Tuning an antibody against a nucleotidyltransferase domain

The target is a nucleotidyltransferase domain-containing protein from the TACK group.

Target sequence: MMEILDEIRKIAMKRKEILAAGLFGSLARGNYNERSDIDVFVITERELSLEEQDKLYHEFSGLIERFKRDVTVLVYDIEGLKKVPSWQTLNLIRDAIFAYDRGGIKEVFREILRKAEERGIVYDEKDGVFKLRRPGRVVFSL

Starting antibody Fv, numbered sequentially along each chain: VH: EVQLVESGGGLVKPGGSLKLSCAASGFSIRSQNMSWVRQTPEKRLELVAHIQVIGGPTYYPDTVKGRFTISRDNAKNTLYLQMSSLKSEDTAMYYCTRNRLQDDAPEYWGQGTTLTVSS VL: DIVMTQSHKFMSTSVGDRVSITCKASQDVESYVAWYQQRPGQSPKLLIYSADRRYTGVPDRFTGSGSGTDFTFTISSVQAEDLAVYYCQQTYDSPSTFGGGTKLEIK

Computed backbone of the complex, before any changes:
Amino acid sequence: MMEILDEIRKIAMKRKEILAAGLFGSLARGNYNERSDIDVFVITERELSLEEQDKLYHEFSGLIERFKRDVTVLVYDIEGLKKVPSWQTLNLIRDAIFAYDRGGIKEVFREILRKAEERGIVYDEKDGVFKLRRPGRVVFSL
Amino acid sequence: EVQLVESGGGLVKPGGSLKLSCAASGFSIRSQNMSWVRQTPEKRLELVAHIQVIGGPTYYPDTVKGRFTISRDNAKNTLYLQMSSLKSEDTAMYYCTRNRLQDDAPEYWGQGTTLTVSS
Amino acid sequence: DIVMTQSHKFMSTSVGDRVSITCKASQDVESYVAWYQQRPGQSPKLLIYSADRRYTGVPDRFTGSGSGTDFTFTISSVQAEDLAVYYCQQTYDSPSTFGGGTKLEIK
């Protein structure tokens, strides 16, 4: 875990457009196995082109050789993140373990969780996910 | 370079089955929301299958639910659309799309593969 | 399902004109609307996302506006290469749905 986070931090620090990066998914929750992916989130200061996103993935793909696990990289620009586009995004925010944060992104995550609670969106501790008190897709903006 | 290359289209009789493939390169399909979008001869666009990142759910409109199945093979970096009980109204150009993570808008479209369902 | 309605199938224009294409959602979709251009023989291309955000590489003459149910796509000065079919799409709720398209034609 710490070794993986340290490598994520080193990669993220090289790119000025990255505001924050870290882990989510089973590794961040602590319920992983030998075959679990390294699920990486990256928050950028602006929208990246397809080519730029591709380059980011390739930089993080070095984790595959180092740690012998497949890698998934989810890239959000800060404005897109604030729209909270899906339940997976909300669950990512809840689970996140930061390796690097130079843009106050931890506070943005806390604010998103606070607003979700205000809107009646609840975390189900038994199932370890956010669930809607009322049926419907959760979409909101900060 | 991002590429999406669809294949497997063709001529099929009503009631038949067909499986479309979309070979992706330049990115990992497990990191993106992806869809199949069809364009009818009348030029209407219809999303017919959607799959979200990281074991996320799949979605289908009622017009194809129960007949179409989207899946992906992460090892081959390939997206599939399994179609069964085909009808003449399924005749269309089928596009594979890579969607924006933030708002799910299709930001990259393949060139498409044609399905014709005719007696 | 959310219905996206583009009231005009065809719009006539001339090079240099300002043209606006409208799209109406059957229910509130906030800002989750995208606009696409499809030139003859090509796949659709994303121009606008989140109602008013220009996709990377898209010229400044293309703009979007609106929220809720009423959305507008505007070309400030039409170029010859802008003659295409334009589609709106909502991405607010599943299944995501497209408008019927609006074809720009030369008078």

Every structure and binding verdict here comes from computation rather than experiment.

Does H:L101S + H:D103N + L:Y55F gain or lose predicted affinity? H: and L: mark the antibody's heavy and light chains, and target residues carry no prefix. In the starting design, H:L101 in CDR-H3 rests against L74 and Y76, H:D103 grazes P85, and L:Y55 in CDR-L2 brushes E47 and L50.

The prediction shows neither gain nor loss, so the starting design remains the current lead. The serine keeps Y76 but loses L74, the asparagine has no lasting partner, and the phenylalanine settles against L50. Elsewhere, H:I54 trades T72 for Q88 and L92, and hydrogen bonds to T72 and Q53 disappear. The gains and losses may simply cancel.

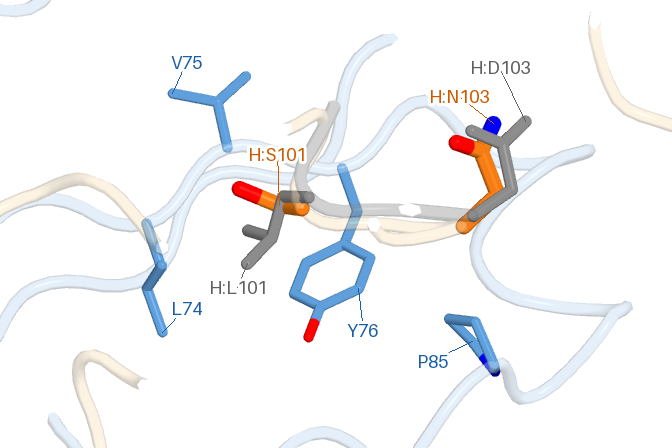
H:L101S and H:D103N beside L74, Y76 and P85, with old side chains in gray, new ones in orange and target residues in blue. Only one of the repeated predictions is pictured each time, with dashes for its possible hydrogen bonds; the text goes by what most predictions agree on, which may be fewer bonds.

Does L:Y49G + L:R54G loosen the modelled hold on the target? The framework residue L:Y49 lies against E47 and hydrogen bonds to it, while L:R54 in CDR-L2 only skims that glutamate.

Yes, the predicted hold is greatly reduced, and the pair is dropped. The variant cannot be placed reliably on the target. Glycine removes the side chains facing E47 and makes the backbone more flexible, and either effect could be responsible.

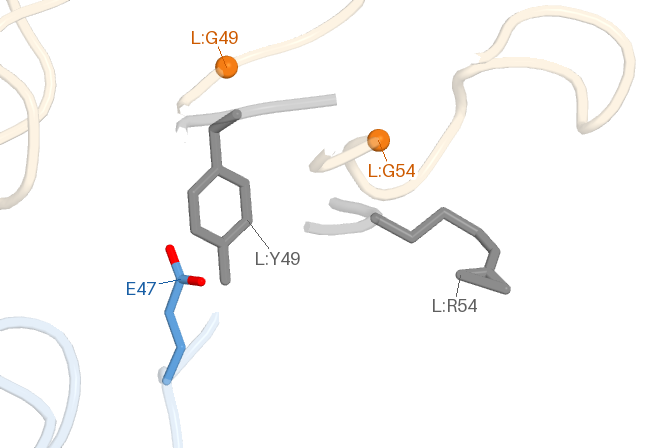
L:Y49G and L:R54G next to the target's E47.

What is the call on H:R98Y: keep, cut or indifferent? This arginine, at the base of CDR-H3, leans on L50 and hydrogen bonds to Q53, both in a target helix.

Cut, because predicted binding worsens sharply. No trustworthy arrangement of the complex emerges. A plausible reading is that a broad, rigid ring fits poorly where a slender, positively charged chain lies against the helix.

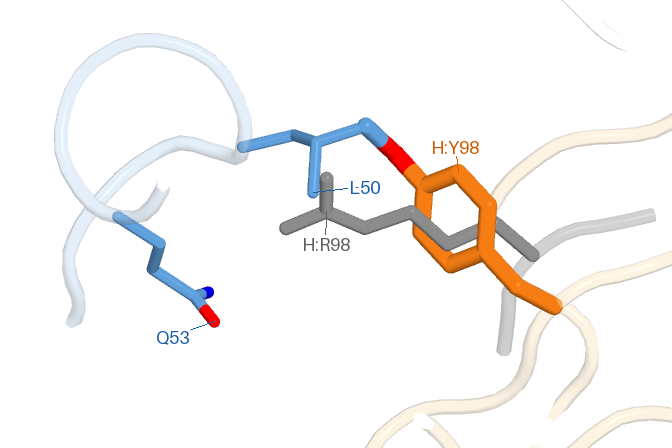
H:R98Y with L50 and Q53 of the target.

Is H:S31Y + H:Q52N + H:R100Y a better, worse or equivalent binder in the prediction? H:S31 in CDR-H1 hydrogen bonds to the backbone of V73, in a target strand. H:Q52 in CDR-H2 grazes Q88, and H:R100 in CDR-H3 forms a salt bridge with E47.

It is predicted to be a far worse binder, with no dependable position on the target, and is discarded. A tyrosine at H:31 may be too large to sit so near the strand, and one at H:100 cannot pair charges with E47. This step cannot separate those costs.

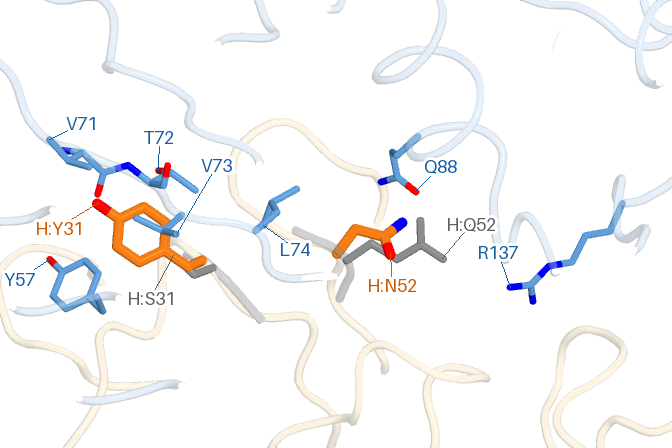
H:S31Y and H:Q52N, laid onto the earlier design's pose, near Y57, V73, Q88 and R137.

Is H:S31I + L:Y32F expected to lose or gain affinity? Both original residues hydrogen bond to target backbone, H:S31 at V73 and L:Y32, in CDR-L1, at K83. The tyrosine also touches V139.

It loses a great deal of predicted affinity, and the current lead stands. The placement is too uncertain to read contacts from. Both changes remove a hydroxyl, which suggests that at least one of these sites needs a polar group to meet the target's backbone.

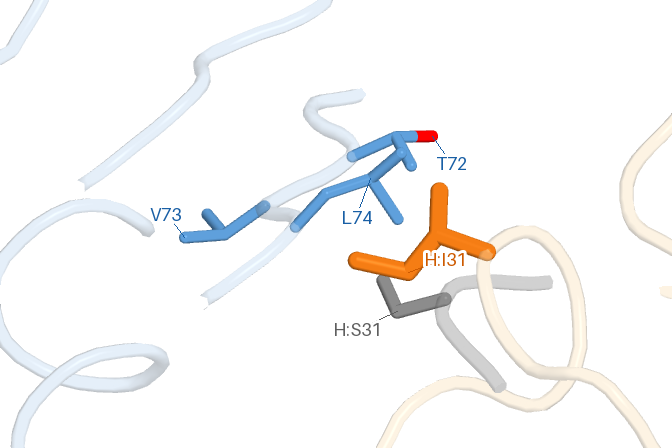
H:S31I, overlaid on the earlier design's pose, alongside T72, V73 and L74.

Does H:R30Y + H:Y108R + L:T91Y weaken the predicted grip? H:R30 in CDR-H1 forms a salt bridge with D37, lies against D70, and hydrogen bonds to T72 and the V71 backbone. H:Y108 in CDR-H3 covers L50, and L:T91 in CDR-L3 just reaches R137.

Yes, the predicted grip is much weaker, and these changes are left behind. There is no clear binding geometry to inspect, but H:R30Y is a natural suspect, since tyrosine cannot reproduce arginine's charge or its spread of hydrogen bond donors. Placing a charge beside hydrophobic L50 could also hurt.

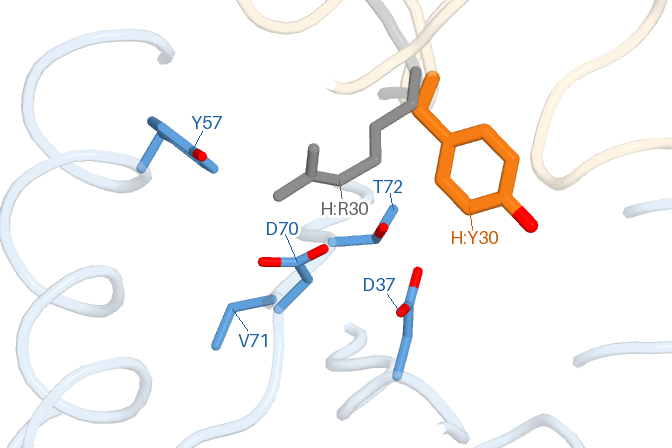
H:R30Y among D37, Y57, D70, V71 and T72.

Keep, cut or indifferent for L:D93N? This CDR-L3 aspartate makes only glancing contact with R137.

Indifferent, as computed binding is about flat, and the aspartate stays. The asparagine has no persistent contact with the target. Opposite charges that hardly meet probably contribute little, so neutralizing one costs little.

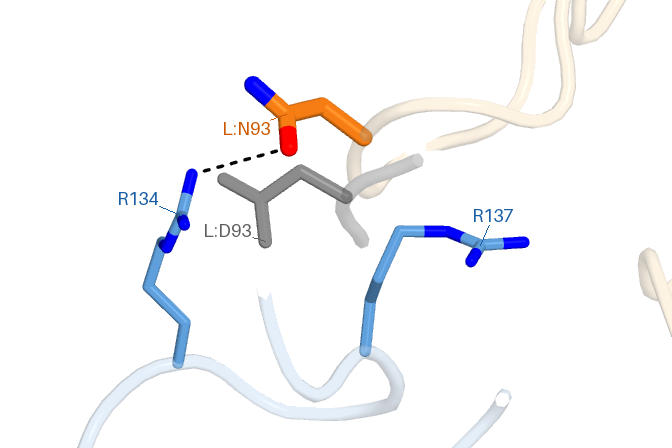
L:D93N near the target's R134 and R137.

How does H:S31N + L:Y32R rate: better, worse or equivalent? These are again the serine that bonds to the V73 backbone and the tyrosine that meets the K83 backbone and V139.

It is a better predicted binder and becomes the current lead. H:N31 preserves the V73 hydrogen bond and adds packing against Y57 and V73. L:R32 bonds to the backbone of F140 instead of K83. A close approach between the like charges of H:E107 and E47 also disappears, as does the bond from L:S50 to K83. Unlike isoleucine and phenylalanine, both new side chains can donate hydrogen bonds, which may explain the difference, though neither can be credited alone.

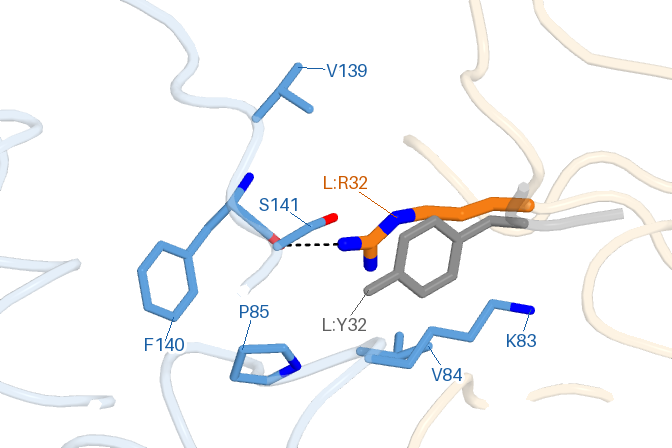
L:Y32R with K83, V84, P85, V139, F140 and S141.

Does H:R98K gain or lose modelled affinity? In the current lead, this arginine touches L50, hydrogen bonds to Q53 and forms a salt bridge with D54.

It gains predicted affinity and is carried forward. Lysine retains only the L50 contact, so its own interactions do not explain the gain. Nearby, however, H:F27 now meets L50, the H:S28 backbone bonds to D54, and H:R30 reaches Y57, although some other contacts fade. Perhaps lysine, less bulky than arginine or tyrosine, lets CDR-H1 settle against the helix.

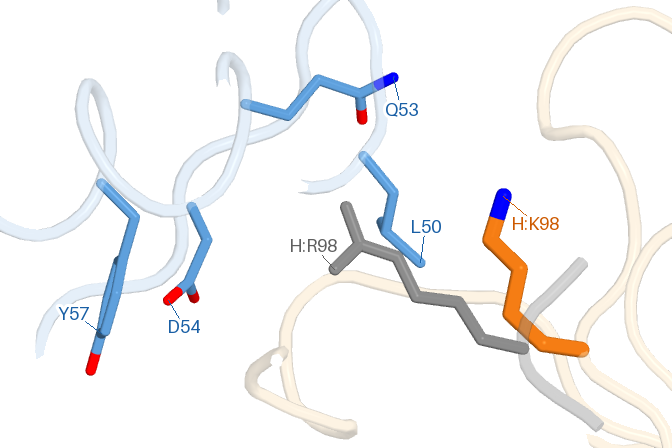
H:R98K facing L50, Q53, D54 and Y57.

Does H:L101F + L:S50N reduce the expected hold? H:L101 sits on L74 and Y76, while L:S50 in CDR-L2 has no regular partner at this point.

Yes, the predicted hold is reduced, so neither change is kept. The phenylalanine maintains the leucine's contacts and extends to Q88, and the asparagine brushes V84. The contacts give no clear reason for the decline, but they show that touching more of the target need not help.

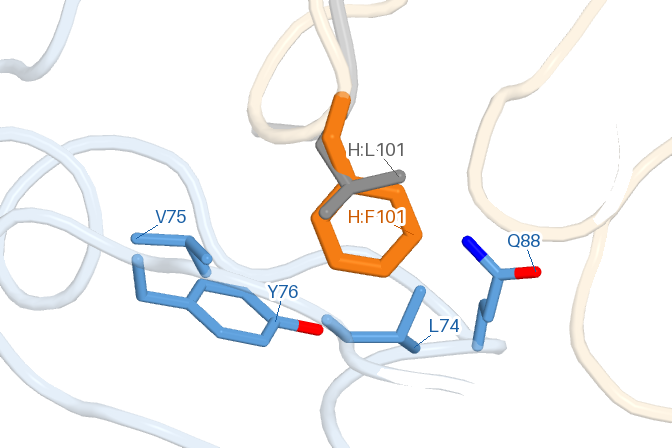
H:L101F beside L74, V75, Y76 and Q88.

Is H:Q52E + H:Q102F + L:R32Y one to keep, cut or shrug at? H:Q52 now rests on Q88. H:Q102 in CDR-H3 contacts Y76 and G80 and hydrogen bonds to D77, while L:R32 touches V84 and V139 and bonds to the F140 backbone.

Cut, since modelled binding worsens. The phenylalanine lies across Y76, D77, G80 and P85 but cannot supply the D77 hydrogen bond. The restored tyrosine holds only V139, and the glutamate makes just fleeting contacts. Losing the bonds to D77 and F140 is a likely cost.

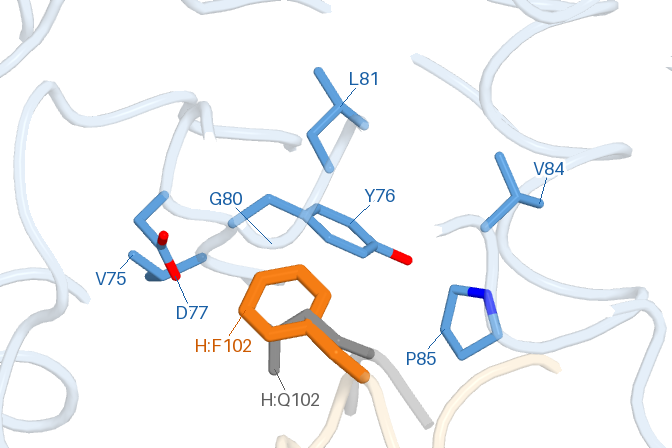
H:Q102F surrounded by Y76, D77, G80, V84 and P85.

Does H:R30A + H:N31S + L:D28V come out better, worse or equivalent? H:R30 engages D37, Y57 and the stretch from D70 to T72, and H:N31 engages Y57 and V73. L:D28 in CDR-L1 makes no sustained contact.

The predicted binder is far worse, with no convincing fit to the target, and is set aside. Alanine cannot support the arginine's polar network, and serine undoes part of an earlier improvement. Since the starting design docks with H:S31, losing the arginine seems the larger problem.

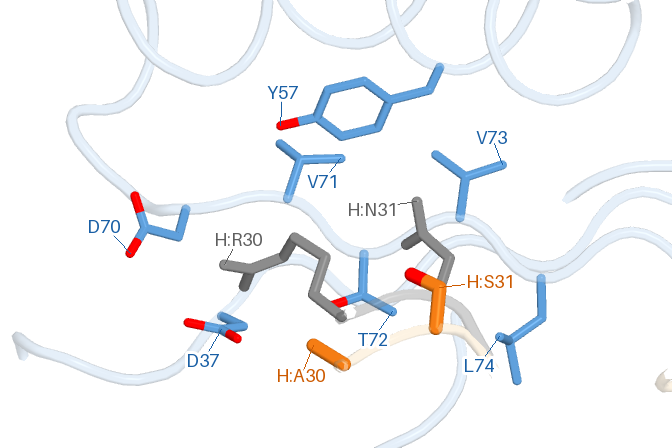
H:N31S and H:R30A opposite D37, Y57 and the segment from D70 to L74.

Would H:N33S + H:L101P + L:Y92W lose or gain computed affinity? H:N33 in CDR-H1 skims Q88, and H:L101 covers L74 and Y76. L:Y92 in CDR-L3 lies against R137 and V139 and hydrogen bonds to the V138 backbone.

Predicted affinity falls steeply, leaving the current lead in place. The modelled complex is unreliable, so the cause is open. Proline could distort CDR-H3, while tryptophan brings extra bulk and lacks the tyrosine's hydroxyl.

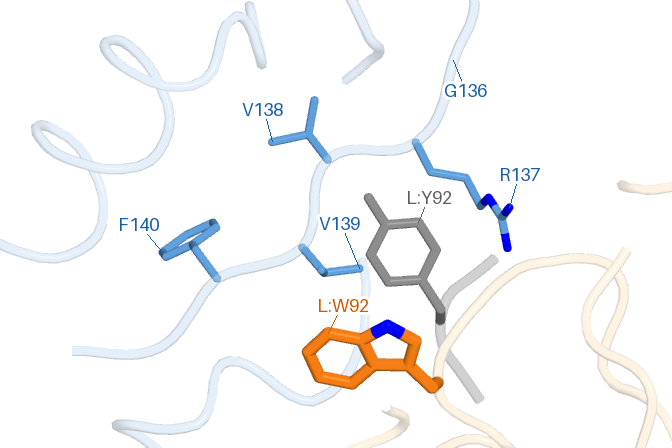
L:Y92W alongside target residues G136 to F140.

Does H:S28A + H:Q52E + L:R53K lessen the modelled grip? H:S28 in CDR-H1 touches Y57 and hydrogen bonds to D54 through both backbone and side chain. H:Q52 contacts Q88, and L:R53 in CDR-L2 sits near K83, another positive charge.

No, the predicted grip becomes firmer, and this variant is now the current lead. Alanine keeps the backbone bond and the Y57 contact, so the hydroxyl appears dispensable. H:E52 stays on Q88, which gains hydrogen bonds with the backbones of H:V53 and H:I54. L:K53 no longer lingers near K83, possibly easing repulsion. H:Q52E also appeared in an unfavorable combination, so its own contribution is unclear.

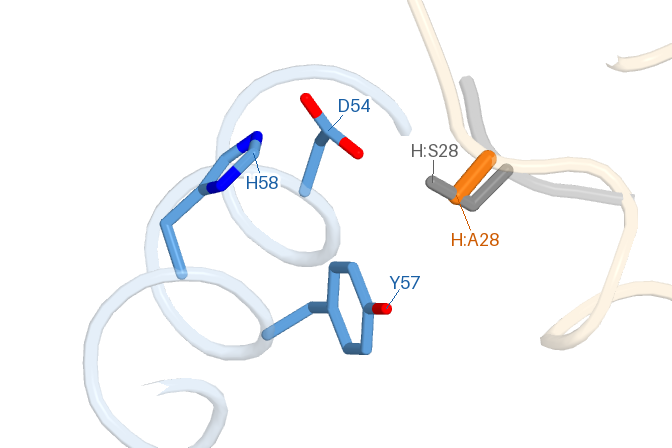
H:S28A next to D54, Y57 and H58.

What is the verdict on H:R30G + H:Y108S: keep, cut or indifferent? H:R30 still links D37, Y57, D70, V71 and T72, and H:Y108 still rests on L50.

Cut, with predicted binding far worse and the antibody's placement unresolved. Such small residues would probably give up both the polar network and the cover over L50. Every step that replaces H:R30 fares very badly, although none replaces it alone.

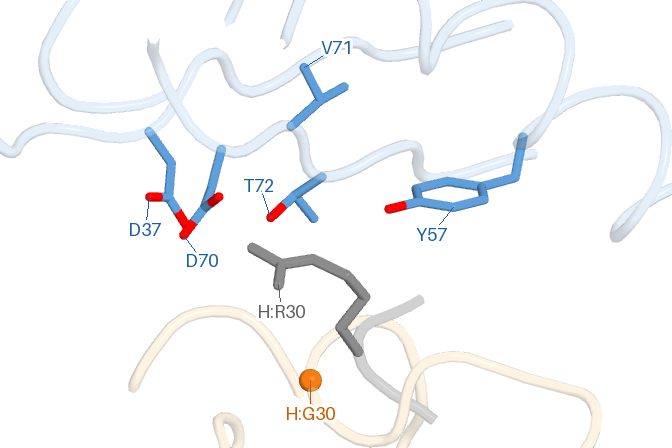
H:R30G with D37, Y57, D70, V71 and T72.

Is H:N99V + H:Q102N + H:D104N better, worse or equivalent? All sit in CDR-H3. H:Q102 contacts E47 and G80 and hydrogen bonds to D77, while the others have no consistent target contact.

It is a better binder by prediction, and the changes join the current lead. The shorter H:N102 lets go of E47 but keeps G80 and the D77 bond that phenylalanine could not make. H:V99 still has no partner, and H:N104 only grazes P85 and S86. These contacts do not account for the gain, which might reflect the loop's shape or its reduced negative charge.

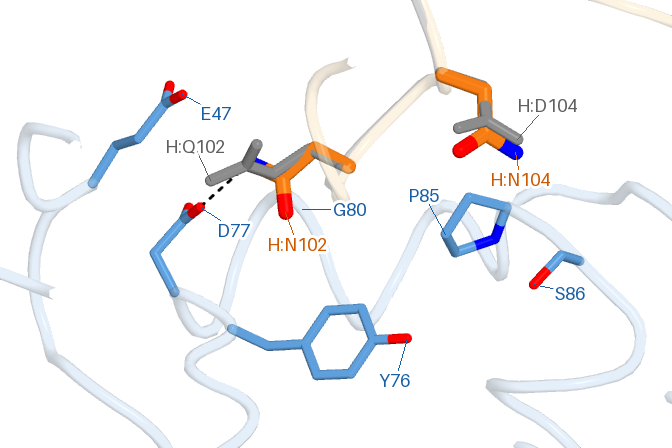
H:Q102N and H:D104N near E47, Y76, D77, G80, P85 and S86.

Does H:R100Y + L:R32W + L:S50G gain or lose expected affinity? H:R100 forms its salt bridge with E47. L:R32 now hydrogen bonds to S141 and the backbones of K83 and F140, and touches V139, though it sits near the like charge of R137. L:S50 again bonds to K83.

It loses predicted affinity and is not adopted. The tyrosine still touches and hydrogen bonds to E47, but without charge pairing. The tryptophan lies on K83 and P85 with none of the arginine's hydrogen bonds, and the glycine loses K83. Ring packing seems a poor exchange for these polar interactions.

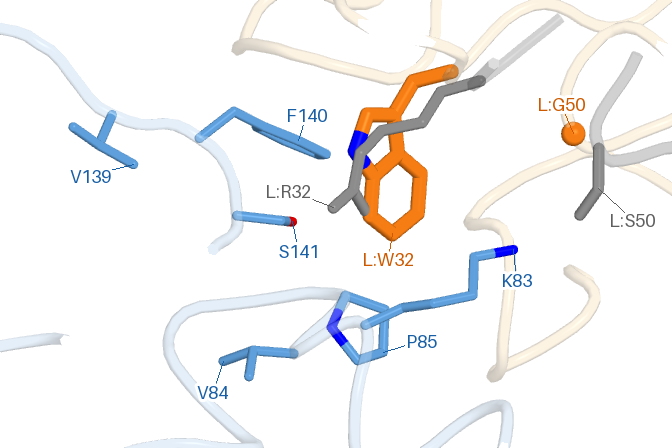
L:R32W and L:S50G beside K83, P85, V139, F140 and S141.

The best design overall carries H:S28A + H:S31N + H:Q52E + H:R98K + H:N99V + H:Q102N + H:D104N + L:Y32R. It is predicted to bind far better than the start, with a confidently modelled interface.

Its sequence is: VH: EVQLVESGGGLVKPGGSLKLSCAASGFAIRNQNMSWVRQTPEKRLELVAHIEVIGGPTYYPDTVKGRFTISRDNAKNTLYLQMSSLKSEDTAMYYCTKVRLNDNAPEYWGQGTTLTVSS VL: DIVMTQSHKFMSTSVGDRVSITCKASQDVESRVAWYQQRPGQSPKLLIYSADKRYTGVPDRFTGSGSGTDFTFTISSVQAEDLAVYYCQQTYDSPSTFGGGTKLEIK

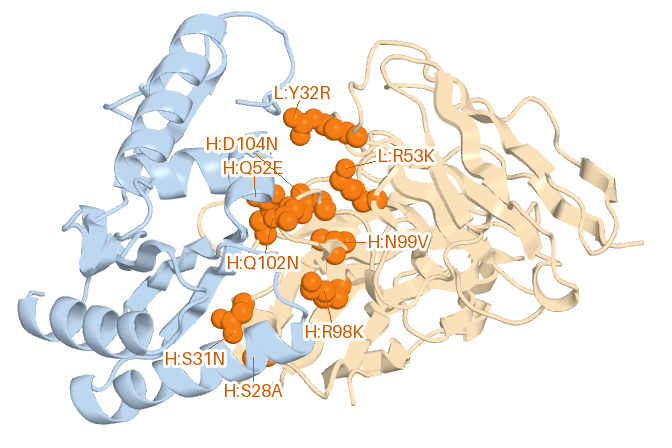
The whole final complex, with the target in pale blue, the antibody in pale orange and side chains that differ from the start as orange spheres.

The predictions favor a binder that offers hydrogen bonds to this target's exposed backbone. That means arginine at H:30, reaching V71 as well as D37 and T72, a compact asparagine at H:31 for V73, and arginine at L:32 for K83 and F140. The acidic E47 and D77 are well served by arginine at H:100 and a small amide at H:102.

They also favor well-sized packing. Aliphatic side chains at H:53, H:54 and H:101 cover F24, L74 and Y76, while H:V2, H:F27, H:K98 and H:Y108 gather around L50, and L:Y92 meets R137. Lysine at H:98 is the only improvement traced to a single change, so the other preferences are inferred from combinations.

What the predictions disfavor is tyrosine at H:98 and combinations that remove H:R30, put bulky or greasy residues at H:31, place proline or phenylalanine at H:101, or strip L:Y49 and L:R54 to glycine. Above all, they argue against swapping a hydrogen-bonding or salt-bridging side chain for an aromatic ring just to cover more surface.